Substitutions in a helical minibinder against a lactose/cellobiose-specific IIB subunit

The starting design is a 94-residue minibinder that lays three helices against the lactose/cellobiose-specific IIB subunit of a phosphotransferase system from Atopobiaceae. All structures and outcomes described here are computed, not measured.

Target sequence: MKKIDLFCSAGMSTSMLANKMQEVADAHGIQVKVEAFSSTAIDFQVEHDTPDCILLGPQVRFSFDDVNAKYGAKIPVGVIESADYGNLNGERVLKMAISLIKRGSTA

Starting design: GEEEEYSEEELEEIYFELLRRYPERLDEESRILAKLILEENGGKLDKKELKKAYEELDERFFEEFAELAKNGDEEAMYRFILEQFVITNLLEAQ

Here is the predicted structure of the unmutated complex.
Amino acid sequence: MKKIDLFCSAGMSTSMLANKMQEVADAHGIQVKVEAFSSTAIDFQVEHDTPDCILLGPQVRFSFDDVNAKYGAKIPVGVIESADYGNLNGERVLKMAISLIKRGSTA
Amino acid sequence: GEEEEYSEEELEEIYFELLRRYPERLDEESRILAKLILEENGGKLDKKELKKAYEELDERFFEEFAELAKNGDEEAMYRFILEQFVITNLLEAQ
Repeated sequence: MKKIDLFCSAGMSTSMLANKMQEVADAHGIQVKVEAFSSTAIDFQVEHDTPDCILLGPQVRFSFDDVNAKYGAKIPVGVIESADYGNLNGERVLKMAISLIKRGSTA
Repeated sequence: GEEEEYSEEELEEIYFELLRRYPERLDEESRILAKLILEENGGKLDKKELKKAYEELDERFFEEFAELAKNGDEEAMYRFILEQFVITNLLEAQ
């Protein structure tokens, strides 16, 4: 089972998007676990419950270079499109995450 | 007056409804405002201070958004979301 971690603003969790992604995965028999966290928890999550994919929300997209430099060699890092985030488009975001996992840590 | 307290889940629903309702406006306005701020400051801002400002806003975001929701001030709620995205755009430009 692959682990997909979403990291967004600390003040507003993104469990709704994670739940939408999980619903799509479950409906298609895709073996993933999608969870949302504050962007302040990236280091903790990687150290204590390492994900197979890191997705950054649009509010924290400025962190991509730092996160990718630190973890991108082993864990693919992506940025969620603002439109997909706002529309809670679980299907498009899940497809992006699966694509990143399949292409490896530097895709 | 006394306003209804919103659960965290309810506040998330309101937040995403505003994002969904105004996606093109939010994107356009936040980029325009970020550009104006950069121009007023000579095209460069202190990235470390911007990150600190972002983190401080983010830490208090839930409480301030909840307070605005209690008052039913949708325009103020939108502007608060806009502030977050303006800082995001400024940080990305650095």

Helix 1 of the binder lies across target Met12, Met16 and the Tyr85–Leu88 stretch. Helix 2 meets the target's Ser9–Met12 loop and reaches its Gln59 and Phe62, while helix 3 covers target Pro58, Gln59, Arg61 and Phe62. Each design is compared with the baseline, the best design up to that point.

1. Introduced into the binder, Y15N+T88Y gives a predicted affinity that is severely compromised. In the baseline, binder Tyr15 rests on target Met12, and both it and binder Thr88 hydrogen-bond to target Gln59. The variant has no reliable pose. Asparagine may be too short to replace Tyr15, and tyrosine too large to replace Thr88.

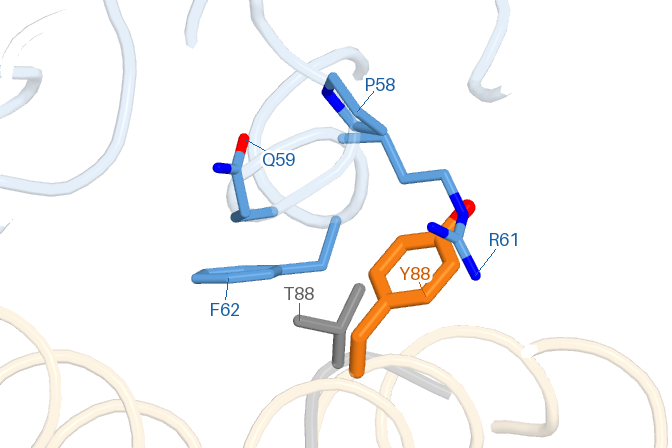
T88Y overlaid on the baseline pose near target Gln59, Arg61 and Phe62, with the old side chain gray, the new one orange and target residues blue. Throughout, dashed lines are the polar contacts of just the one model drawn; the text follows the consensus of the predictions, so the two can differ.

2. In comparison to the baseline, the binder carrying R31L+F61V+E92F shows a large predicted loss of affinity. Binder Arg31 has no stable target contact, but Phe61 lies against target Met12 and Glu92 forms a salt bridge with target Arg61. The variant cannot be placed with confidence; the smaller hydrophobic side chain and the missing charge are both plausible causes.

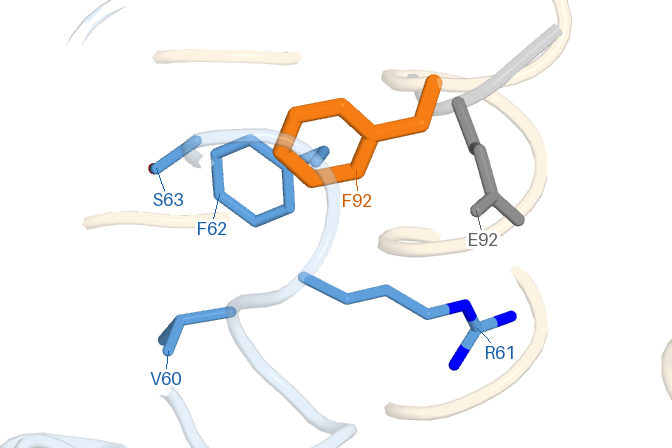
E92F overlaid on the baseline pose near target Arg61 and Phe62.

3. According to the structural model, L11Q+E12A+R31F decreases binding to the target. Binder Leu11 only grazes target Met12, whereas Glu12 hydrogen-bonds to target Ser13 and Ser15. Alanine cannot make these bonds, which makes E12A the likeliest cause, although no dependable pose is available to support this.

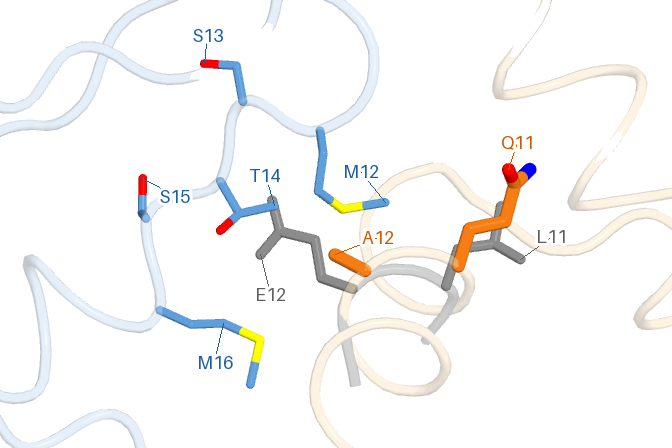
E12A and L11Q beside target Met12, Ser13, Ser15 and Met16.

4. T88Y+E92Q gives a computed affinity that is greatly reduced, again without a well-defined pose. Glutamine removes the charge that binder Glu92 offers target Arg61. Tyrosine at binder position 88 now features in two large losses, suggesting limited room between target Gln59, Arg61 and Phe62, though it is never tested alone.

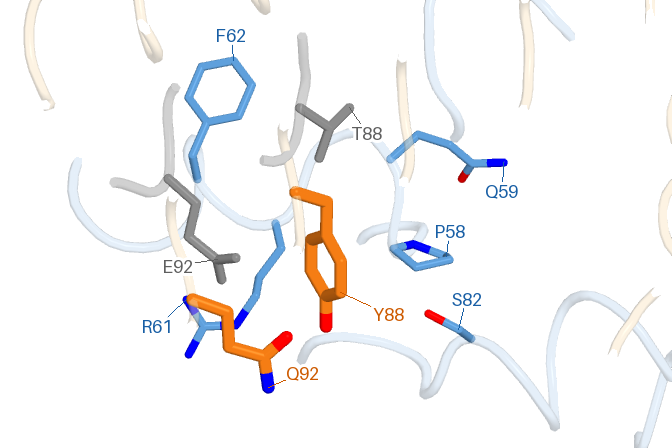
T88Y and E92Q beside target Gln59, Arg61 and Phe62.

5. The binder carrying E13K+R20V shows essentially no change in predicted affinity. Binder Lys13 lies on target Met16 as Glu13 does, so this contact appears indifferent to charge. Binder Val20 settles against target Gly86 and Asn87, which Arg20 only brushes, while binder Glu12 loses its bond to target Ser13. The baseline is retained.

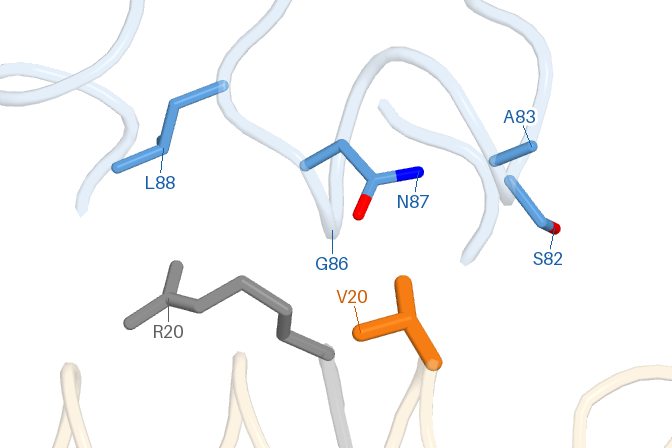
R20V beside target Gly86, Asn87 and Leu88.

6. In the model, G1S+T88V increases binding to the target. Binder position 1 makes no lasting contact before or after. Val88 gives up the threonine's hydrogen bond to the backbone of target Gln59 but still fits against target Gln59, Arg61 and Phe62. A nonpolar side chain of the same shape probably suits this enclosed position. Both substitutions enter the baseline.

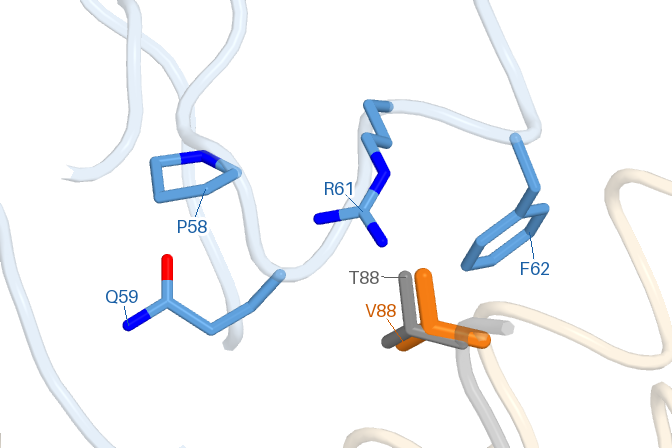
T88V among target Pro58, Gln59, Arg61 and Phe62.

7. Introduced into the new baseline, Y15F+R20V sharply lowers predicted affinity, and the pose becomes uncertain. Phenylalanine lacks the hydroxyl through which binder Tyr15 bonds to target Gln59. Because R20V is tolerated in design 5, suspicion falls on Y15F. In this baseline, however, binder Arg20 hydrogen-bonds to the backbone of target Gly86, so its removal may also count.

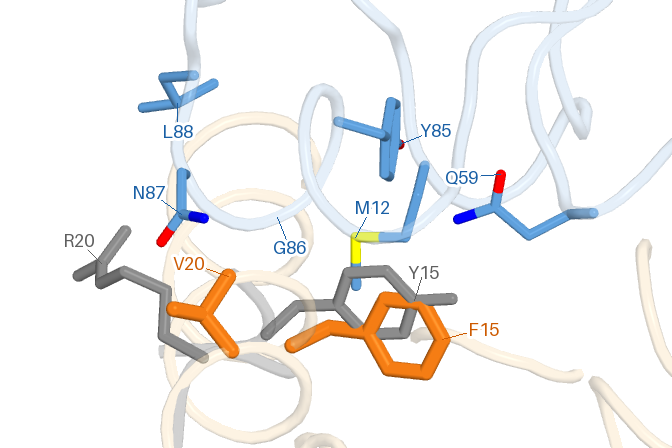
R20V and Y15F overlaid on the baseline pose near target Met12, Gln59, Gly86 and Asn87.

8. Relative to the baseline, the binder carrying F16Y+F61N shows a predicted loss of affinity. Binder Tyr16 adds hydrogen bonds to target Tyr85 and the Ser13 backbone, but loses contact with target Gly86. Binder Asn61 scarcely reaches target Met12, which Phe61 covers. The new polar bonds may not compensate for the lost hydrophobic packing.

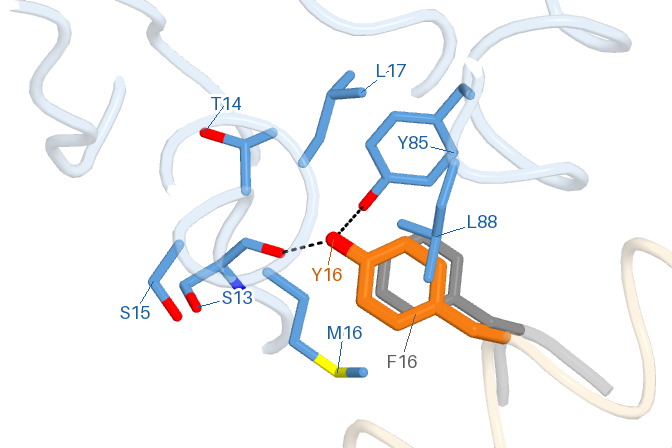
F16Y beside target Ser13, Met16, Tyr85 and Leu88.

9. According to the model, F62Y+F85L weakens binding. Binder Tyr62 sits closer to target Gly11 than the phenylalanine does, but binder Leu85 no longer engages target Pro58 and Gln59, and binder Gln84 also loses Gln59. The reach of the Phe85 ring probably matters here, although F62Y may share responsibility.

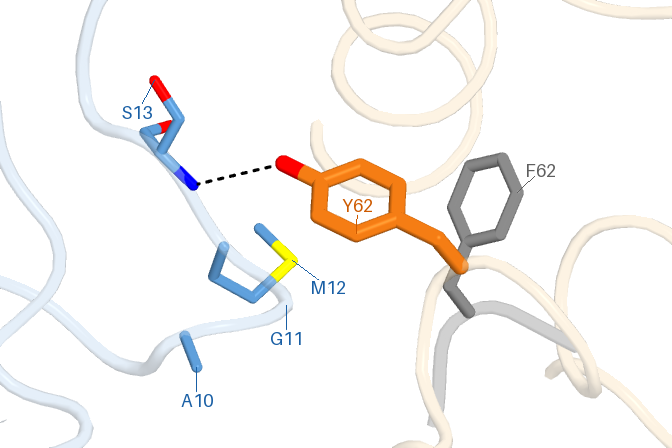
F62Y beside target Ala10, Gly11 and Met12.

10. P23V+D27E+E67K gives a predicted affinity that is greatly improved. None of the original residues holds a steady target contact. Binder Val23 now lies against target Ser82 and Ala83, while Glu27, one methylene longer than aspartate, forms a salt bridge with target Arg61 and a hydrogen bond with Ser82. Binder Lys67 stays out of contact, and Arg20 loses its bond to target Gly86. The gain plausibly reflects the enlarged interface, and removing proline may also steady helix 1. All three substitutions are carried forward.

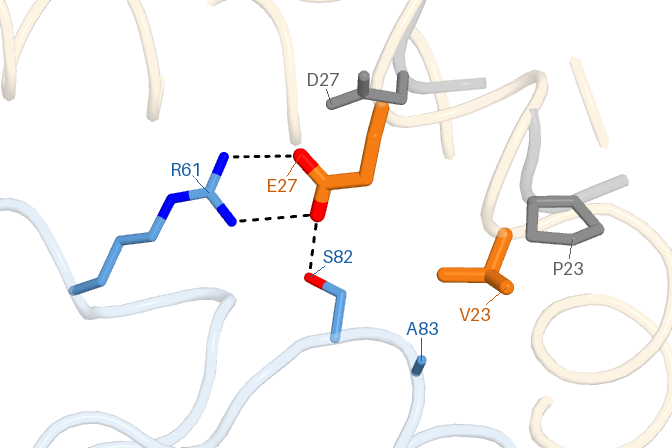
D27E and P23V beside target Arg61, Ser82 and Ala83.

11. Against this baseline, the binder carrying F62Y+N89P shows a large computed loss of affinity and no trustworthy pose. Binder Phe62 is marginal to the interface, whereas Asn89 hydrogen-bonds to target Arg61. Proline cannot replace that bond and is likely to distort helix 3, though F62Y has now appeared in two weaker designs.

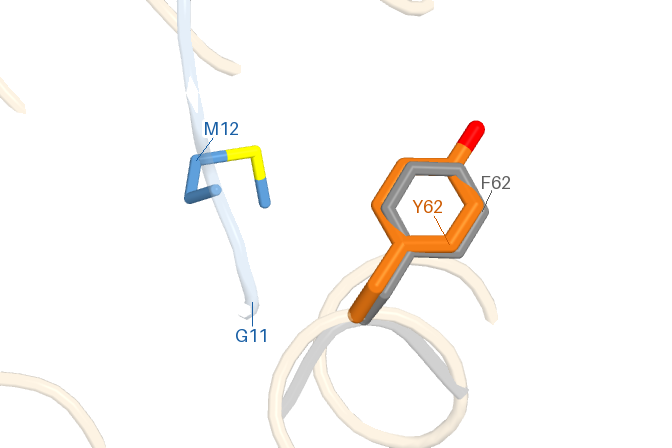
F62Y overlaid on the baseline pose near target Gly11 and Met12.

12. In the model, F16S+V23L leaves binding about the same. Binder Ser16 loses target Met16 but touches Tyr85, Gly86 and Leu88, and binder Leu23 stays on target Ser82 and Ala83. Binder Glu9 and Glu12 make new contacts around target Met16, while Glu27 loses target Arg61 and Ser82. These changes may offset one another; neither substitution is kept.

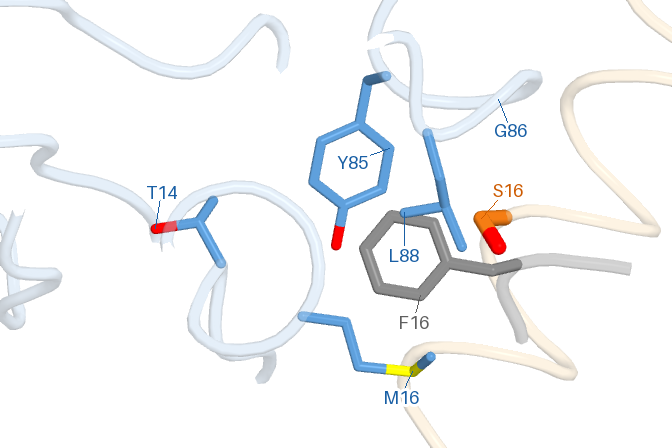
F16S beside target Met16, Tyr85, Gly86 and Leu88.

13. Introduced into the binder, L91V+E92L gives a predicted affinity that is compromised. Binder Val91 still meets target Phe62, and Leu92 still lies against target Arg61 and Phe62, but the salt bridge is gone and binder Phe85 loses target Pro58. Since phenylalanine, glutamine and leucine at binder position 92 all accompany losses, the negative charge appears valuable.

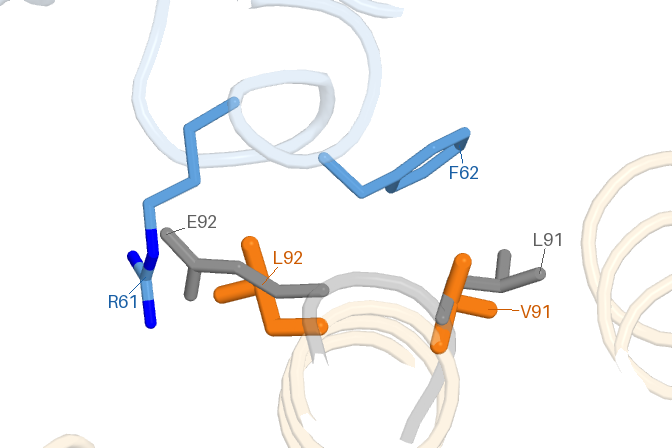
E92L and L91V beside target Arg61 and Phe62.

14. In comparison to the baseline, the binder carrying E55D+F62R shows a predicted gain in affinity. Binder position 55 remains out of contact, and Arg62 only skims target Gly11, Met12 and now Ser13. Elsewhere, binder Lys51 comes to rest on target Phe62, and binder Phe61 on target Gly11. The substituted residues' own contacts do not explain the gain, which may be indirect. Both join the baseline.

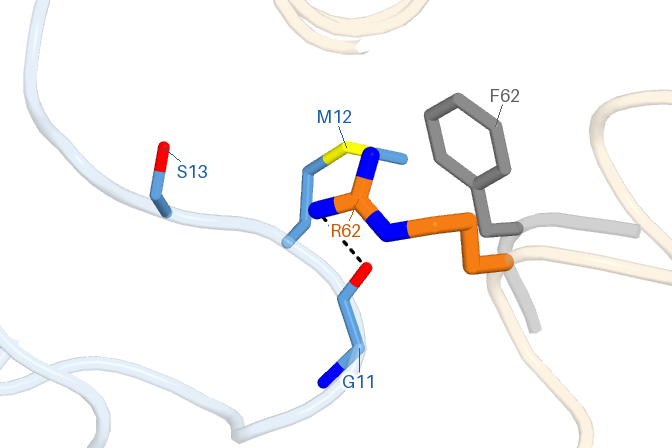
F62R beside target Gly11, Met12 and Ser13.

15. According to the model, E13Q+R20G leaves binding largely unaffected. Binder Gln13 loosens the contact with target Met16, and Gly20, like the arginine, is barely within reach of target Gly86 and Asn87. Neither original side chain seems essential, and the baseline stands.

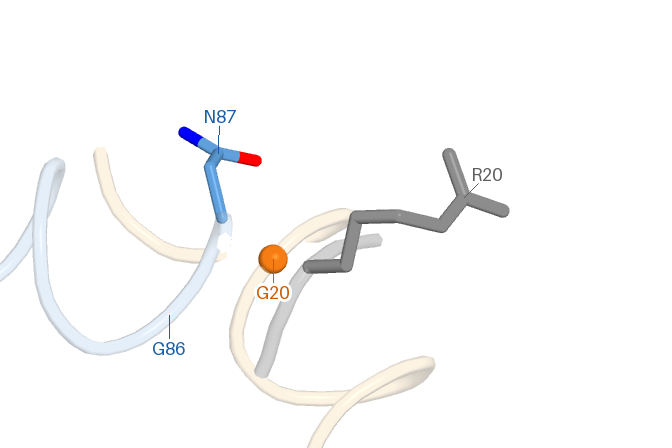
R20G beside target Gly86 and Asn87.

16. R79N+I87L gives a computed affinity that is roughly conserved. Neither binder position engages the target before or after, which is consistent with the outcome. Binder Phe61 loses its contact with target Gly11 at no evident cost. The substitutions are not adopted.

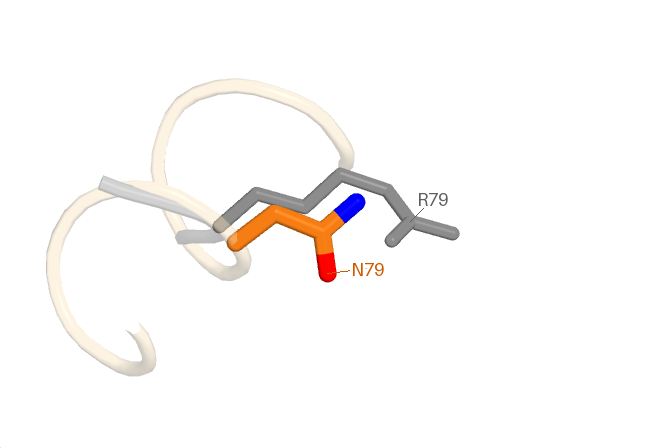
R79N, with no target residue close enough to be drawn.

17. The binder carrying F16I+F61M shows no appreciable change in predicted affinity. Binder Ile16 keeps target Met16, Tyr85 and Leu88 and adds Gly86, while binder Met61 preserves the packing on target Gly11 and Met12. Given the losses that accompany valine and asparagine, binder position 61 seems to need a large hydrophobic side chain, though not necessarily a ring. The baseline is unchanged.

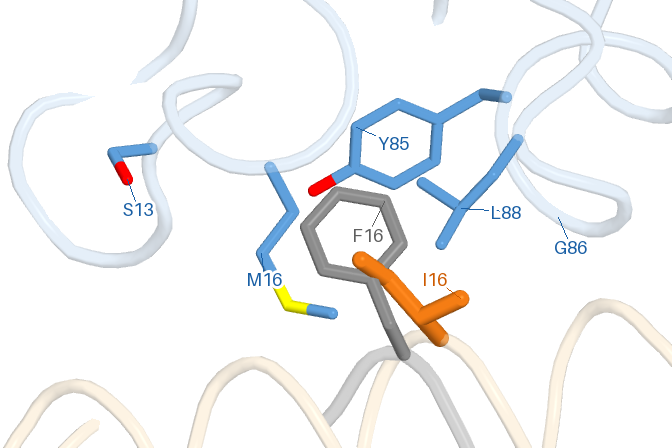
F16I beside target Met16, Tyr85, Gly86 and Leu88.

The best design overall is design 14, which carries G1S+P23V+D27E+E55D+F62R+E67K+T88V. It has a confidently modelled interface and is predicted to bind far better than the starting design.

Final design: SEEEEYSEEELEEIYFELLRRYVERLEEESRILAKLILEENGGKLDKKELKKAYDELDERFREEFAKLAKNGDEEAMYRFILEQFVIVNLLEAQ

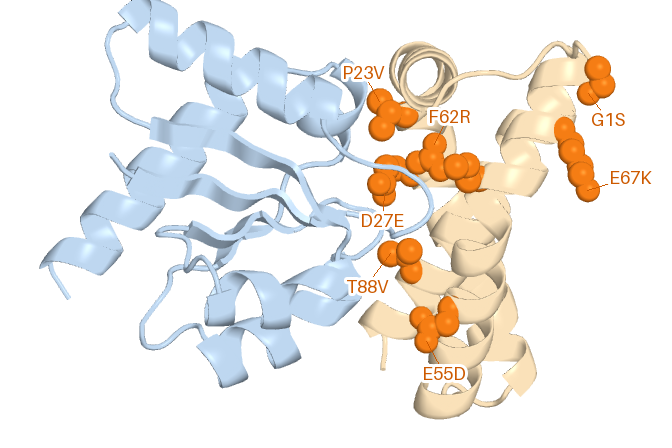
The final complex, with the target pale blue, the binder pale orange and side chains that differ from the start shown as orange spheres.

The predictions favor a binder that surrounds target Arg61 with glutamates at positions 27 and 92 and a hydrogen-bonding Asn89. Around target Pro58, Gln59 and Phe62, they favor a compact, nonpolar Val88, the ring of Phe85 and the hydroxyl of Tyr15. Target Met12 is best covered by phenylalanine or methionine at binder position 61, target Ser13 and Ser15 pair with binder Glu12, and target Ser82 and Ala83 accept valine or leucine at position 23. Binder Tyr54, Asp58 and Phe65 also line the interface but are never varied. Positions 13, 16 and 20 are more permissive, and arginine at 62 accompanies a gain for unclear reasons.

The changes to avoid are a bulky residue at binder position 88, proline at 89, loss of the charge at 92, a small or polar residue at 61, leucine at 85, tyrosine at 62, and removal of the hydrogen-bonding groups at 12 and 15. Because every design combines substitutions, each of these preferences remains an inference.